# Substitutions in a minibinder against 30S ribosomal protein S9

The target was 30S ribosomal protein S9 from Bacteria candidate phyla.

Target sequence: MSTVGKRKTAVARIRLFQKGKNKITVNEKDYKDYFQTEDMQGKVREPIDKMKITDKFDISILVKGGGLDAQAEATAHGIARALVKLDEEAYRKRLRKEELLTRDSRKKERKKPGLKRARKAPRWSKR

Starting binder sequence: GEEKIKEVIKILKEIIKRASKKNKEILQKLLNDLKEVKDEEEAIEILAEYMDYADKAYEEYLKEGDEDDKEIYILLTQFDKKMFKVLRQ

The two are predicted to dock like this:
């Protein structure tokens, strides 16, 4: 599960793994070693705490640009997006299961990644 | 900017040489996508989509044991780290 978080000029690529051990790394370091203040550490954890998630995740974060505060905020933004995306996927799987009980379901395939024309808009969001 | 994206493309070309036939096609598509980006942010957005593909491929590997699925996960994970190392410079 991957998302991008942004704040000012900082960009963070979040990679969230389910069934983990609550490990959070930033640029291949433990997040507390990378973001050394309690304020920045709190920003990283805030999306997880707000969602009241009991599942154990591993989160791998790669950041560039901006200062450390902006990077922590970009990271928080990206984690929040990842948790929303994860929740949407769980909801979507539930809806497909219910469709199988009421409709034929023959659409099971892994889509290929890549640019179609311009991949700026989240067009495939459910409608 | 542009010099960093060119460096990233060189790195990807070397990774492509090591890939299986099936995974060469996927990585070549990524290479073509990166050649068309406007800036580093767009390159990172594209990479995030390929990392989603990689994670799903690894899930399928755990179920069915397809070595190509394991390979693309490893190669894209390696590329992800190398790309950010270049972009952070």
């Amino acid at each position: 599960m991957s998302t991008v978080g942004k704040r000012k000029t900082a960009v963070a690529r979040i990679r969230l793994f389910q069934k983990g051990k609550n490990k959070i790394t930033v640029n291949e370091k433990d997040y507390k070693d990378y973001f050394q203040t309690e304020d920045m550490q709190g920003k990283v954890r805030e999306p997880i705490d707000k969602m009241k998630i009991t599942d154990k995740f591993d989160i791998s974060i790669l950041v560039k640009g901006g200062g450390l505060d902006a990077q922590a905020e970009a990271t928080a933004h990206g984690i929040a997006r990842a948790l929303v995306k994860l929740d949407e996927e769980a909801y979507r799987k539930r809806l497909r299961k219910e469709e199988l009980l009421t409709r034929d379901s023959r659409k099971k395939e892994r889509k290929k990644p890549g640019l179609k024309r311009a991949r700026k808009a989240p067009r495939w969001s459910k409608r | 900017g542009e010099e960093k994206i060119k460096e990233v493309i060189k790195i990807l070309k070397e990774i492509i040489k090591r890939a299986s036939k099936k995974n060469k096609e996927i990585l070549q598509k990524l290479l073509n996508d990166l050649k068309e980006v406007k800036d580093e942010e767009e390159a990172i957005e594209i990479l995030a989509e390929y990392m989603d593909y990689a994670d799903k491929a690894y899930e399928e590997y755990l179920k069915e044991g397809d070595e190509d699925d394991k390979e693309i996960y490893i190669l894209l994970t390696q590329f992800d780290k190398k790309m950010f190392k270049v972009l952070r410079q």

All structures and binding effects described here were predicted by computation, and none was measured experimentally.

## Candidate 1: Ala48→Val and Asp80→Ala

Ala48→Val in the binder's helix 3, together with Asp80→Ala in helix 4, was expected to hurt binding badly. Ala48 had only grazed target Ser2 and Val4, while Asp80 had formed a salt bridge with target Arg13. No reliable binding pose emerged. Losing the charge pair may have been responsible, though branched, nonpolar valine may also have fitted poorly. The starting design remained the parent sequence, the basis for the next candidate.

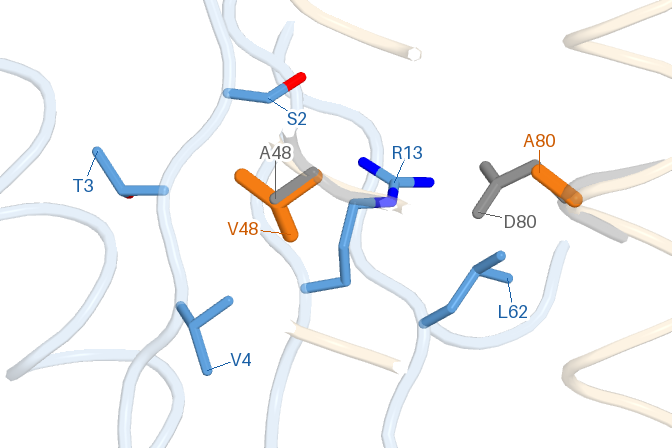
Ala48→Val and Asp80→Ala are laid onto the parent's pose near target Ser2, Val4 and Arg13, with old side chains gray, new ones orange and target residues blue. Here and below, any dashes link polar atoms that lie close in one sampled model; the description keeps to bonds found in a majority of the models.

## Candidate 2: Asp33→Ala and Leu87→Ile

Combining Asp33→Ala in helix 2 with Leu87→Ile in helix 4 gave a poorer predicted binder, which was set aside. Asp33 had rested against target Gly114 and Leu115, hydrogen bonding to the latter's backbone. Alanine, whose side chain cannot hydrogen bond, lay against target Arg119 instead. Ile87 preserved leucine's contact with target Lys64. The binder shifted, and new contacts, including a salt bridge from its Glu42 to target Arg119, apparently did not offset lost packing on target Val4, Arg110 and Pro113.

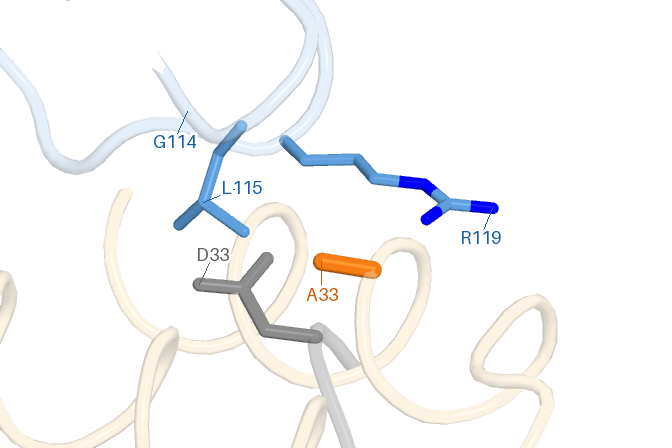
Asp33→Ala is shown with target Gly114, Leu115 and Arg119.

## Candidate 3: Ile26→Val and Lys85→Arg

Ile26→Val in helix 2 and Lys85→Arg in helix 4 were together expected to help. Ile26 had only brushed target Lys112, and valine made no lasting contact. The binder's Lys85 had lacked a steady partner, but arginine formed a salt bridge with Glu28 in a target loop, and nearby binder Phe84 gained packing on target Lys64. Arginine's longer reach and broad charged tip plausibly explained the gain. Both substitutions entered the parent sequence.

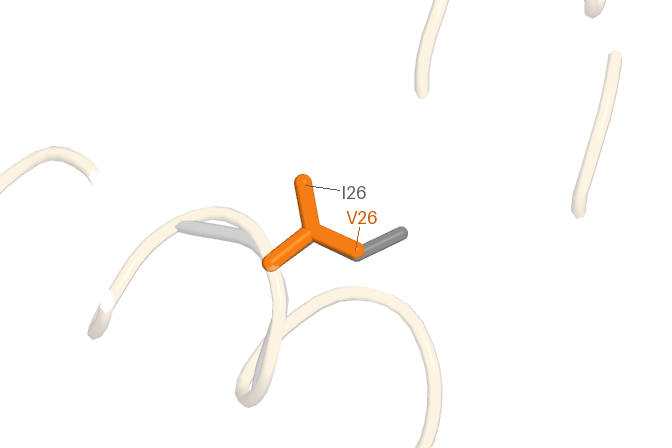
Ile26→Val is shown with the old binder laid onto the new pose and no target residue close enough to draw.

## Candidate 4: Asp55→Gln and Thr77→Trp

With Asp55→Gln in helix 3 and Thr77→Trp in helix 4, the candidate was a far poorer predicted binder and was dropped. Both original residues had held target Arg15, Asp55 by a salt bridge and Thr77 by a hydrogen bond and packing. Asp55 had also hydrogen bonded to the backbone of target Met1. The variant could not be placed with confidence, perhaps because glutamine removed the charge while tryptophan crowded the same arginine.

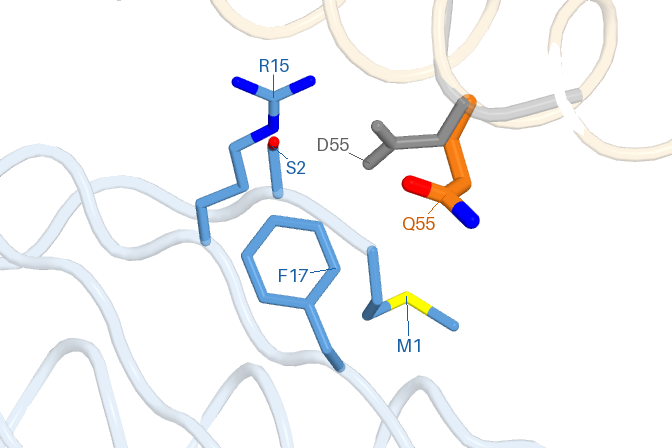
Asp55→Gln is laid onto the parent's pose beside target Met1, Ser2, Arg15 and Phe17.

## Candidate 5: Glu49→Leu and Asp52→Asn

Glu49→Leu and Asp52→Asn, both in helix 3, produced a better predicted binder that became the parent sequence. Position 49 had no steady target contact before or after. Asn52, similar in shape to aspartate, kept the packing and backbone hydrogen bond with target Ser2 but gave up a salt bridge to target Lys85. The pose moved, and binder Asp55 lost its bond to target Met1. These contacts did not explain the improvement.

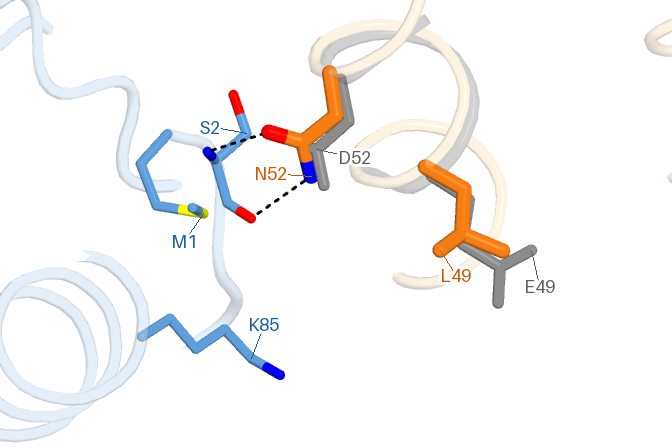
Asp52→Asn and Glu49→Leu are shown with target Met1, Ser2 and Lys85.

## Candidate 6: Asp55→Ser and Arg85→Lys

Asp55→Ser in helix 3, paired with the reversal Arg85→Lys in helix 4, was expected to hurt severely and was not kept. Asp55 had formed a salt bridge with target Arg15, and Arg85 with target Glu28. No dependable pose was found. Since the starting design had adopted a pose with lysine at 85, suspicion fell more on the short, uncharged serine.

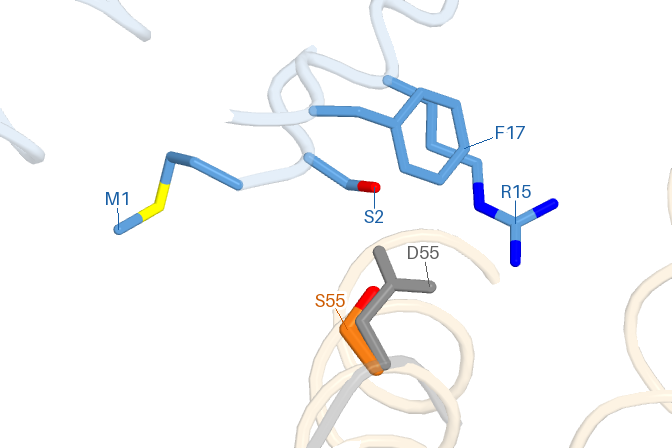
Asp55→Ser is overlaid on the parent's pose near target Met1, Ser2, Arg15 and Phe17.

## Candidate 7: Glu45→Ile and Arg85→Tyr

A much poorer predicted binder resulted from Glu45→Ile in helix 3 and Arg85→Tyr in helix 4, so the parent sequence stood. Isoleucine lay against target Val4 as glutamate had, but neutral tyrosine replaced the salt bridge to target Glu28 with no steady contact. As the pose shifted, binder Asp55 regained its bond to target Met1, while binder Ile44 left target Val4 and binder Phe84 left target Lys64. The lost bridge and looser packing probably both mattered.

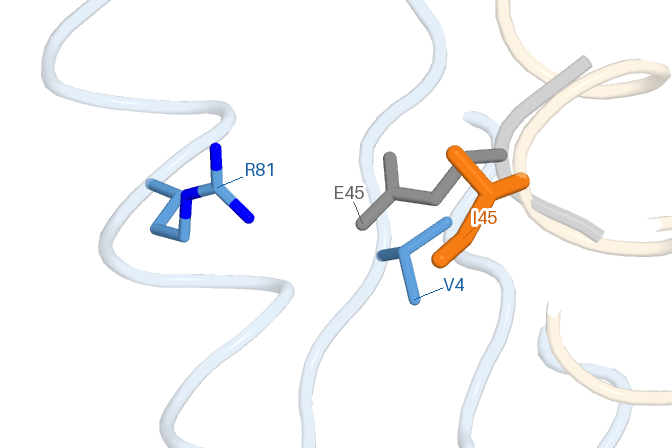
Glu45→Ile is shown with target Val4 and Arg81.

## Candidate 8: Ile44→Gln and Arg85→Met

Introducing Ile44→Gln in helix 3 with Arg85→Met in helix 4 was expected to hurt greatly, and neither was retained. Ile44 had nestled among Val4, Val11, Arg13 and Lys64 on the target's strands. Valines and the carbon stems of long basic side chains offer a greasy surface that polar glutamine would probably suit less well. Methionine also removed the charge facing target Glu28. The model gave no trustworthy pose.

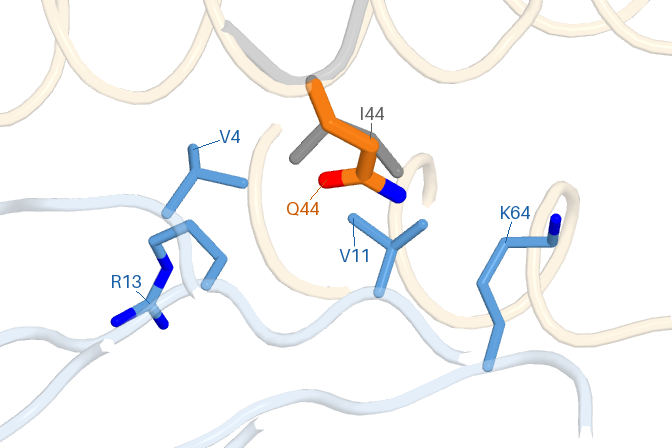
Ile44→Gln is laid onto the parent's pose among target Val4, Val11, Arg13 and Lys64.

## Candidate 9: Ala48→Asn and Asp69→Asn

Ala48→Asn in helix 3 and Asp69→Asn in helix 4 yielded a far better predicted binder, and both were carried forward. Ala48 had simply rested on target Ser2. Asn48 hydrogen bonded to the backbone of target Ser2 and Thr3, made further bonds to Ser2 and Arg13, and packed against these residues and Val4. An amide can both donate and accept hydrogen bonds, which suits exposed strand backbone.

In the adjusted pose, binder Ile44 exchanged packing on target Arg13 for a hydrogen bond from its own backbone. Binder Glu45 gained packing on target Lys6 and binder Asp55 recovered its bond to target Met1, although binder Thr77 stopped packing on target Arg15. Position 69 had no steady contact in either form, making Asn48 the likelier cause, though it was not tested alone.

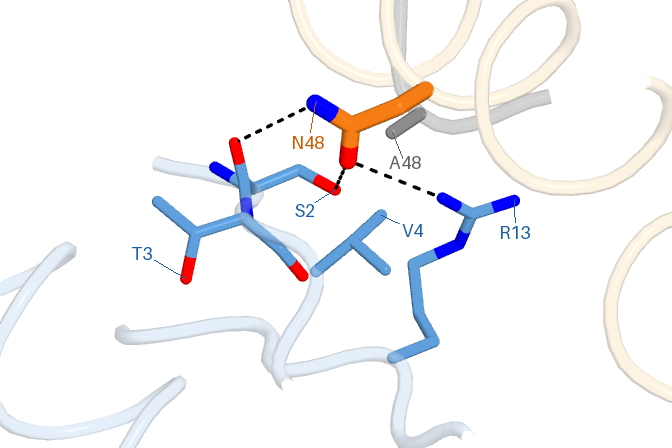
Ala48→Asn is shown with target Ser2, Thr3, Val4 and Arg13, the old binder laid onto the new pose.

## Candidate 10: Asn52→Trp and Phe84→Leu

Asn52→Trp in helix 3 plus Phe84→Leu in helix 4 was expected to do substantial harm, and the pair was discarded. Asn52 had bonded to the backbone of target Ser2, and Phe84 had covered target Arg13, Leu62, Val63 and Lys64. The pose became uncertain. Tryptophan may have been too bulky beside the target's first strand, and leucine too small to replace the flat ring.

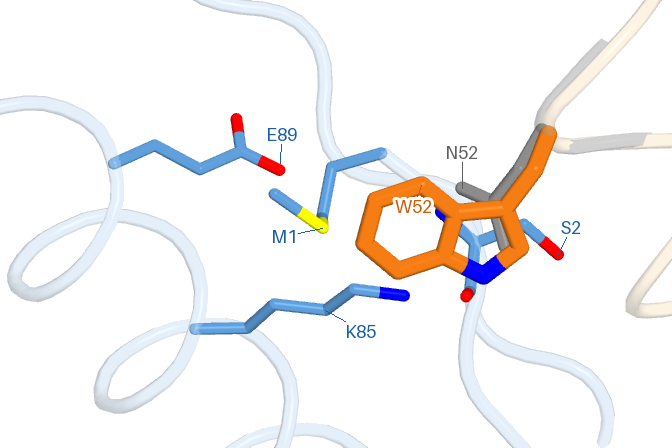
Asn52→Trp is overlaid on the parent's pose near target Met1, Ser2, Lys85 and Glu89.

## Candidate 11: Phe84→Tyr and Leu87→Trp

The helix 4 substitutions Phe84→Tyr and Leu87→Trp made a far poorer predicted binder and were not adopted. Phe84 and Leu87 had both pressed against target Lys64, with the ring extending across Arg13, Leu62 and Val63. No convincing pose remained. Both replacements were larger, so crowding was a plausible cause, as was burial of tyrosine's hydroxyl without a partner.

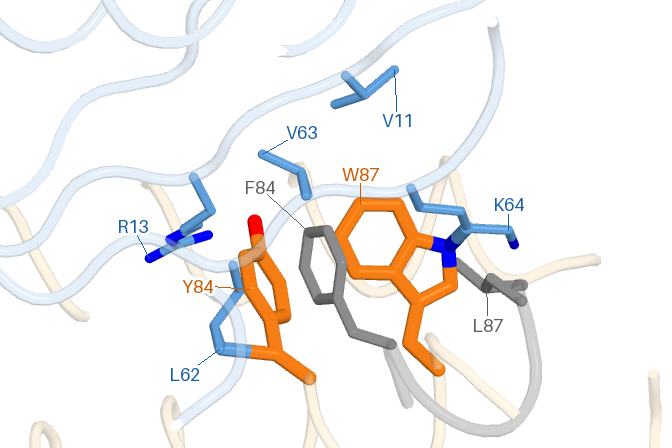
Phe84→Tyr and Leu87→Trp are shown with target Val11, Arg13, Leu62, Val63 and Lys64.

## Candidate 12: Lys29→Gln and Asn48→Ser

Lys29→Gln in helix 2 and Asn48→Ser in helix 3 were expected to hurt considerably, leaving the parent sequence in place. Lys29 had made no steady contact, and glutamine merely skimmed target Lys120, Ala121 and Pro122. Ser48 still hydrogen bonded to target Arg13 but lost asparagine's packing and its bonds to target Ser2 and Thr3. The pose shifted, bringing binder Tyr53 onto target Trp124. Serine was probably too short to span the site that asparagine had filled.

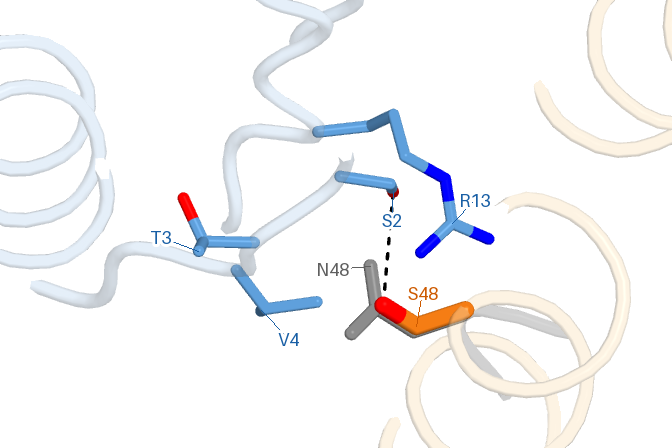
Asn48→Ser is shown with target Ser2, Thr3, Val4 and Arg13.

## Candidate 13: Asn48→Tyr and Asn52→Thr

The candidate carrying Asn48→Tyr and Asn52→Thr, a turn apart on helix 3, was a much poorer predicted binder and went no further. Both asparagines had gripped the backbone of target Ser2, with Asn48 also bonding to Thr3 and Arg13. The binder had no well-defined placement. Presumably a large ring and a short, branched side chain could not reproduce the amides' hydrogen bonding geometry.

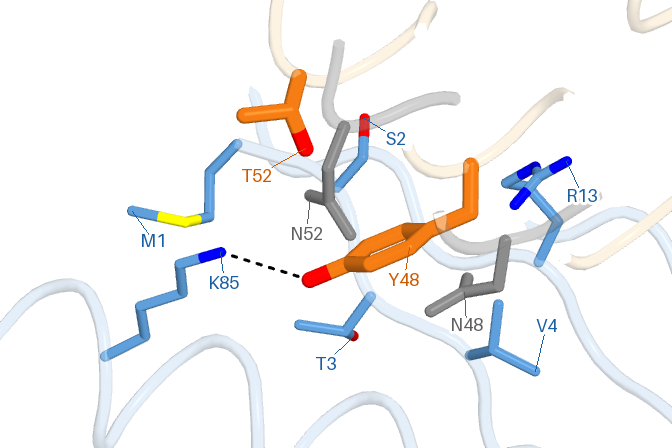
Asn48→Tyr and Asn52→Thr are shown with target Met1, Ser2, Thr3, Val4, Arg13 and Lys85.

## Candidate 14: Asp33→Asn and Glu64→Lys

Asp33→Asn in helix 2 and Glu64→Lys in helix 3 were expected to make little difference, and the parent sequence was retained. Asp33 no longer touched the target steadily in the parent, and neither did binder Glu64 or either replacement, which may explain why the charge changes were tolerated. A shifted pose brought binder Met51 onto target Arg13 and binder Tyr53 onto target Pro122 and Trp124, without evident benefit.

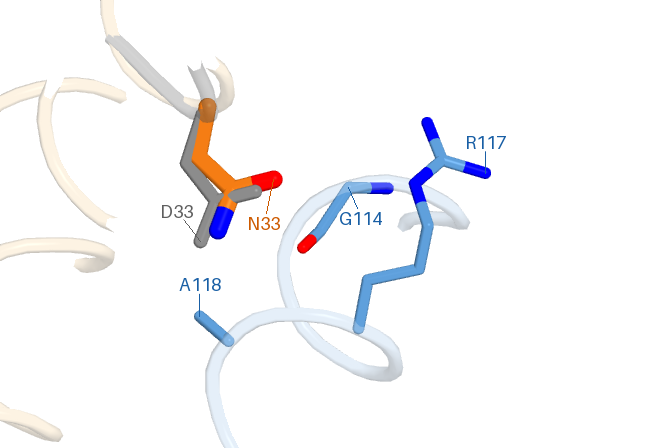
Asp33→Asn is shown with target Gly114, Arg117 and Ala118, the old binder laid onto the new pose.

## Candidate 15: Glu25→Leu and Glu40→Lys

Glu25→Leu in helix 2 with Glu40→Lys in helix 3 gave a far poorer predicted binder, which was dropped. Position 25 had no lasting target contact in either form. Glu40 had formed a salt bridge with target Lys64, whereas the new lysine hardly reached that residue. Turning an attraction into a repulsion between positive charges was the most likely explanation.

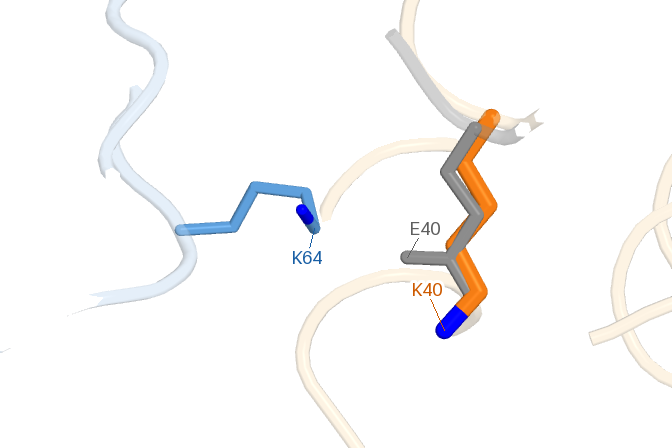
Glu40→Lys is shown with target Lys64.

## Candidate 16: Glu41→Asp and Arg88→Leu

Glu41→Asp in helix 3 and Arg88→Leu in helix 4 were expected to hurt markedly and were left behind. Glu41 had packed and paired its charge with target Lys6, but the shorter aspartate paired with target Lys64 instead. Leu88 kept arginine's packing on target Asn27 and Lys64, yet could not hydrogen bond to Asn27 or the Val63 backbone. In the altered pose, binder Phe84 left target Lys64 and binder Tyr53 met target Pro122. Side chain reach and polar bonds both appeared to matter.

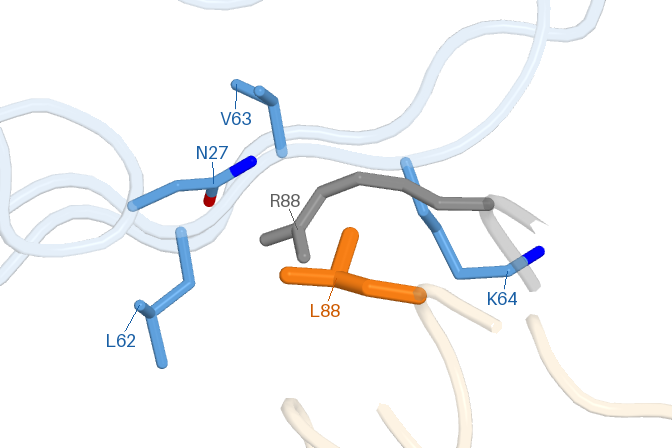
Arg88→Leu is shown with target Asn27, Leu62, Val63 and Lys64.

## Candidate 17: Ile44→Phe and Lys81→Arg

Ile44→Phe in helix 3, alongside Lys81→Arg in helix 4, produced a much poorer predicted binder that was not kept. Ile44 had fitted against target Val4, Val11 and Lys64, with its backbone bonded to Arg13, and Lys81 had leaned on target Leu62. No reliable pose was obtained. Phenylalanine is hydrophobic too, but its rigid ring may have overfilled the site; a contribution from the new arginine could not be excluded.

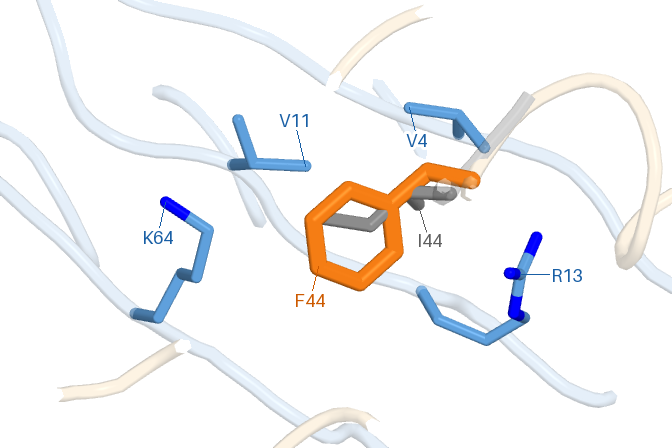
Ile44→Phe is shown among target Val4, Val11, Arg13 and Lys64.

## Candidate 18: Asp80→Asn and Phe84→Leu

Asp80→Asn and Phe84→Leu, neighbours on helix 4, were expected to hurt heavily, so the parent sequence was unchanged. Both original residues had packed on target Arg13, with Asp80 adding a salt bridge and Phe84 extending over target Leu62, Val63 and Lys64. The variant lacked a credible pose. Asparagine kept the shape but not the charge, and leucine offered less surface, so the hold on Arg13 may have weakened from both sides.

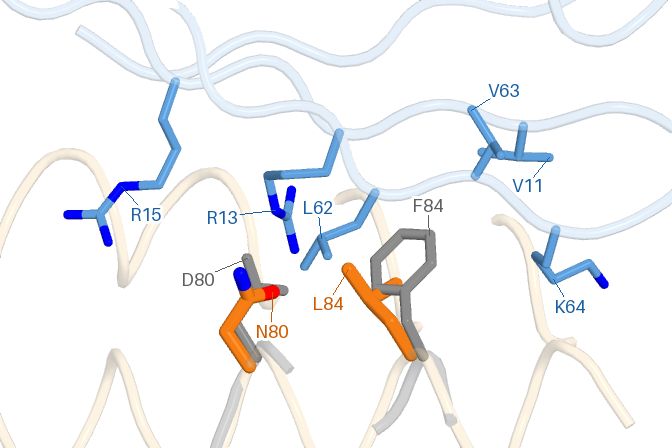
Phe84→Leu and Asp80→Asn are laid onto the parent's pose near target Arg13, Leu62, Val63 and Lys64.

## Candidate 19: Lys29→Glu and Asp80→Gly

With Lys29→Glu in helix 2 and Asp80→Gly in helix 4, the design was a far poorer predicted binder and was set aside. Lys29 had no steady target partner, whereas Asp80 had packed and formed a salt bridge with target Arg13. The complex could not be modelled confidently. Glycine removes the side chain and tends to destabilize helices, making it the stronger suspect, in keeping with the results for alanine and asparagine there.

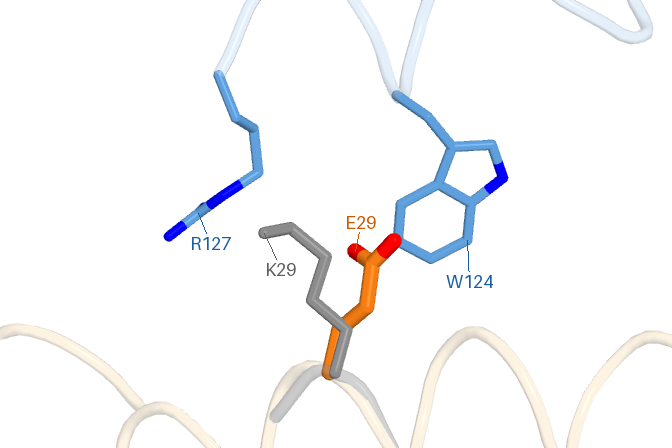
Lys29→Glu is overlaid on the parent's pose with target Trp124 and Arg127.

## The resulting design

Candidate 9 was the best overall, a far better predicted binder than the starting design, with a confidently modelled interface. It carried Ile26→Val, Ala48→Asn, Glu49→Leu, Asp52→Asn, Asp69→Asn and Lys85→Arg.

Final binder sequence: GEEKIKEVIKILKEIIKRASKKNKEVLQKLLNDLKEVKDEEEAIEILNLYMNYADKAYEEYLKEGDEDNKEIYILLTQFDKKMFRVLRQ

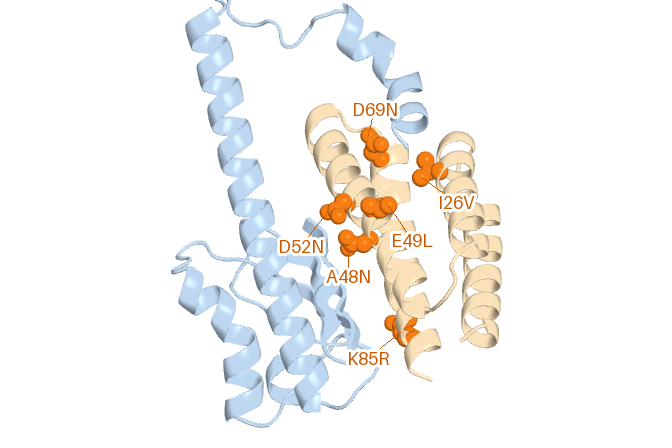
The whole final complex is shown with the target pale blue, the binder pale orange and side chains that differ from the start as orange spheres.

## What the predictions favor against this target

The predictions favored binder helices 3 and 4 lying across the target's strands. Because substitutions came in pairs, each position's preference remained an inference. On helix 3, the favored arrangement placed compact amides, Asn48 and Asn52, against the backbone of the target's first strand, with Asn48 also reaching target Arg13. Close nonpolar packing came from binder Ile44 on target Val4 and Val11, binder Phe84 on target Arg13 and Leu62 through Lys64, and binder Leu87 on target Lys64.

Around these, the models favored acidic binder residues facing the target's basic ones: Glu40 opposite Lys64, Glu41 and Glu45 opposite Lys6, Asp55 opposite Arg15, and Asp80 opposite Arg13. Small, polar binder Thr77 also bonded to target Arg15. At the end of helix 4, long arginines at 85 and 88 suited the target's Glu28 and Asn27, respectively.

The predictions argued against neutralizing or reversing these charges, placing large aromatics at binder positions 44, 48, 52, 77 or 87, and shrinking Asn48 or Phe84. Extra contacts with the target's C-terminal tail brought no evident predicted gain, and the best design made no steady ones.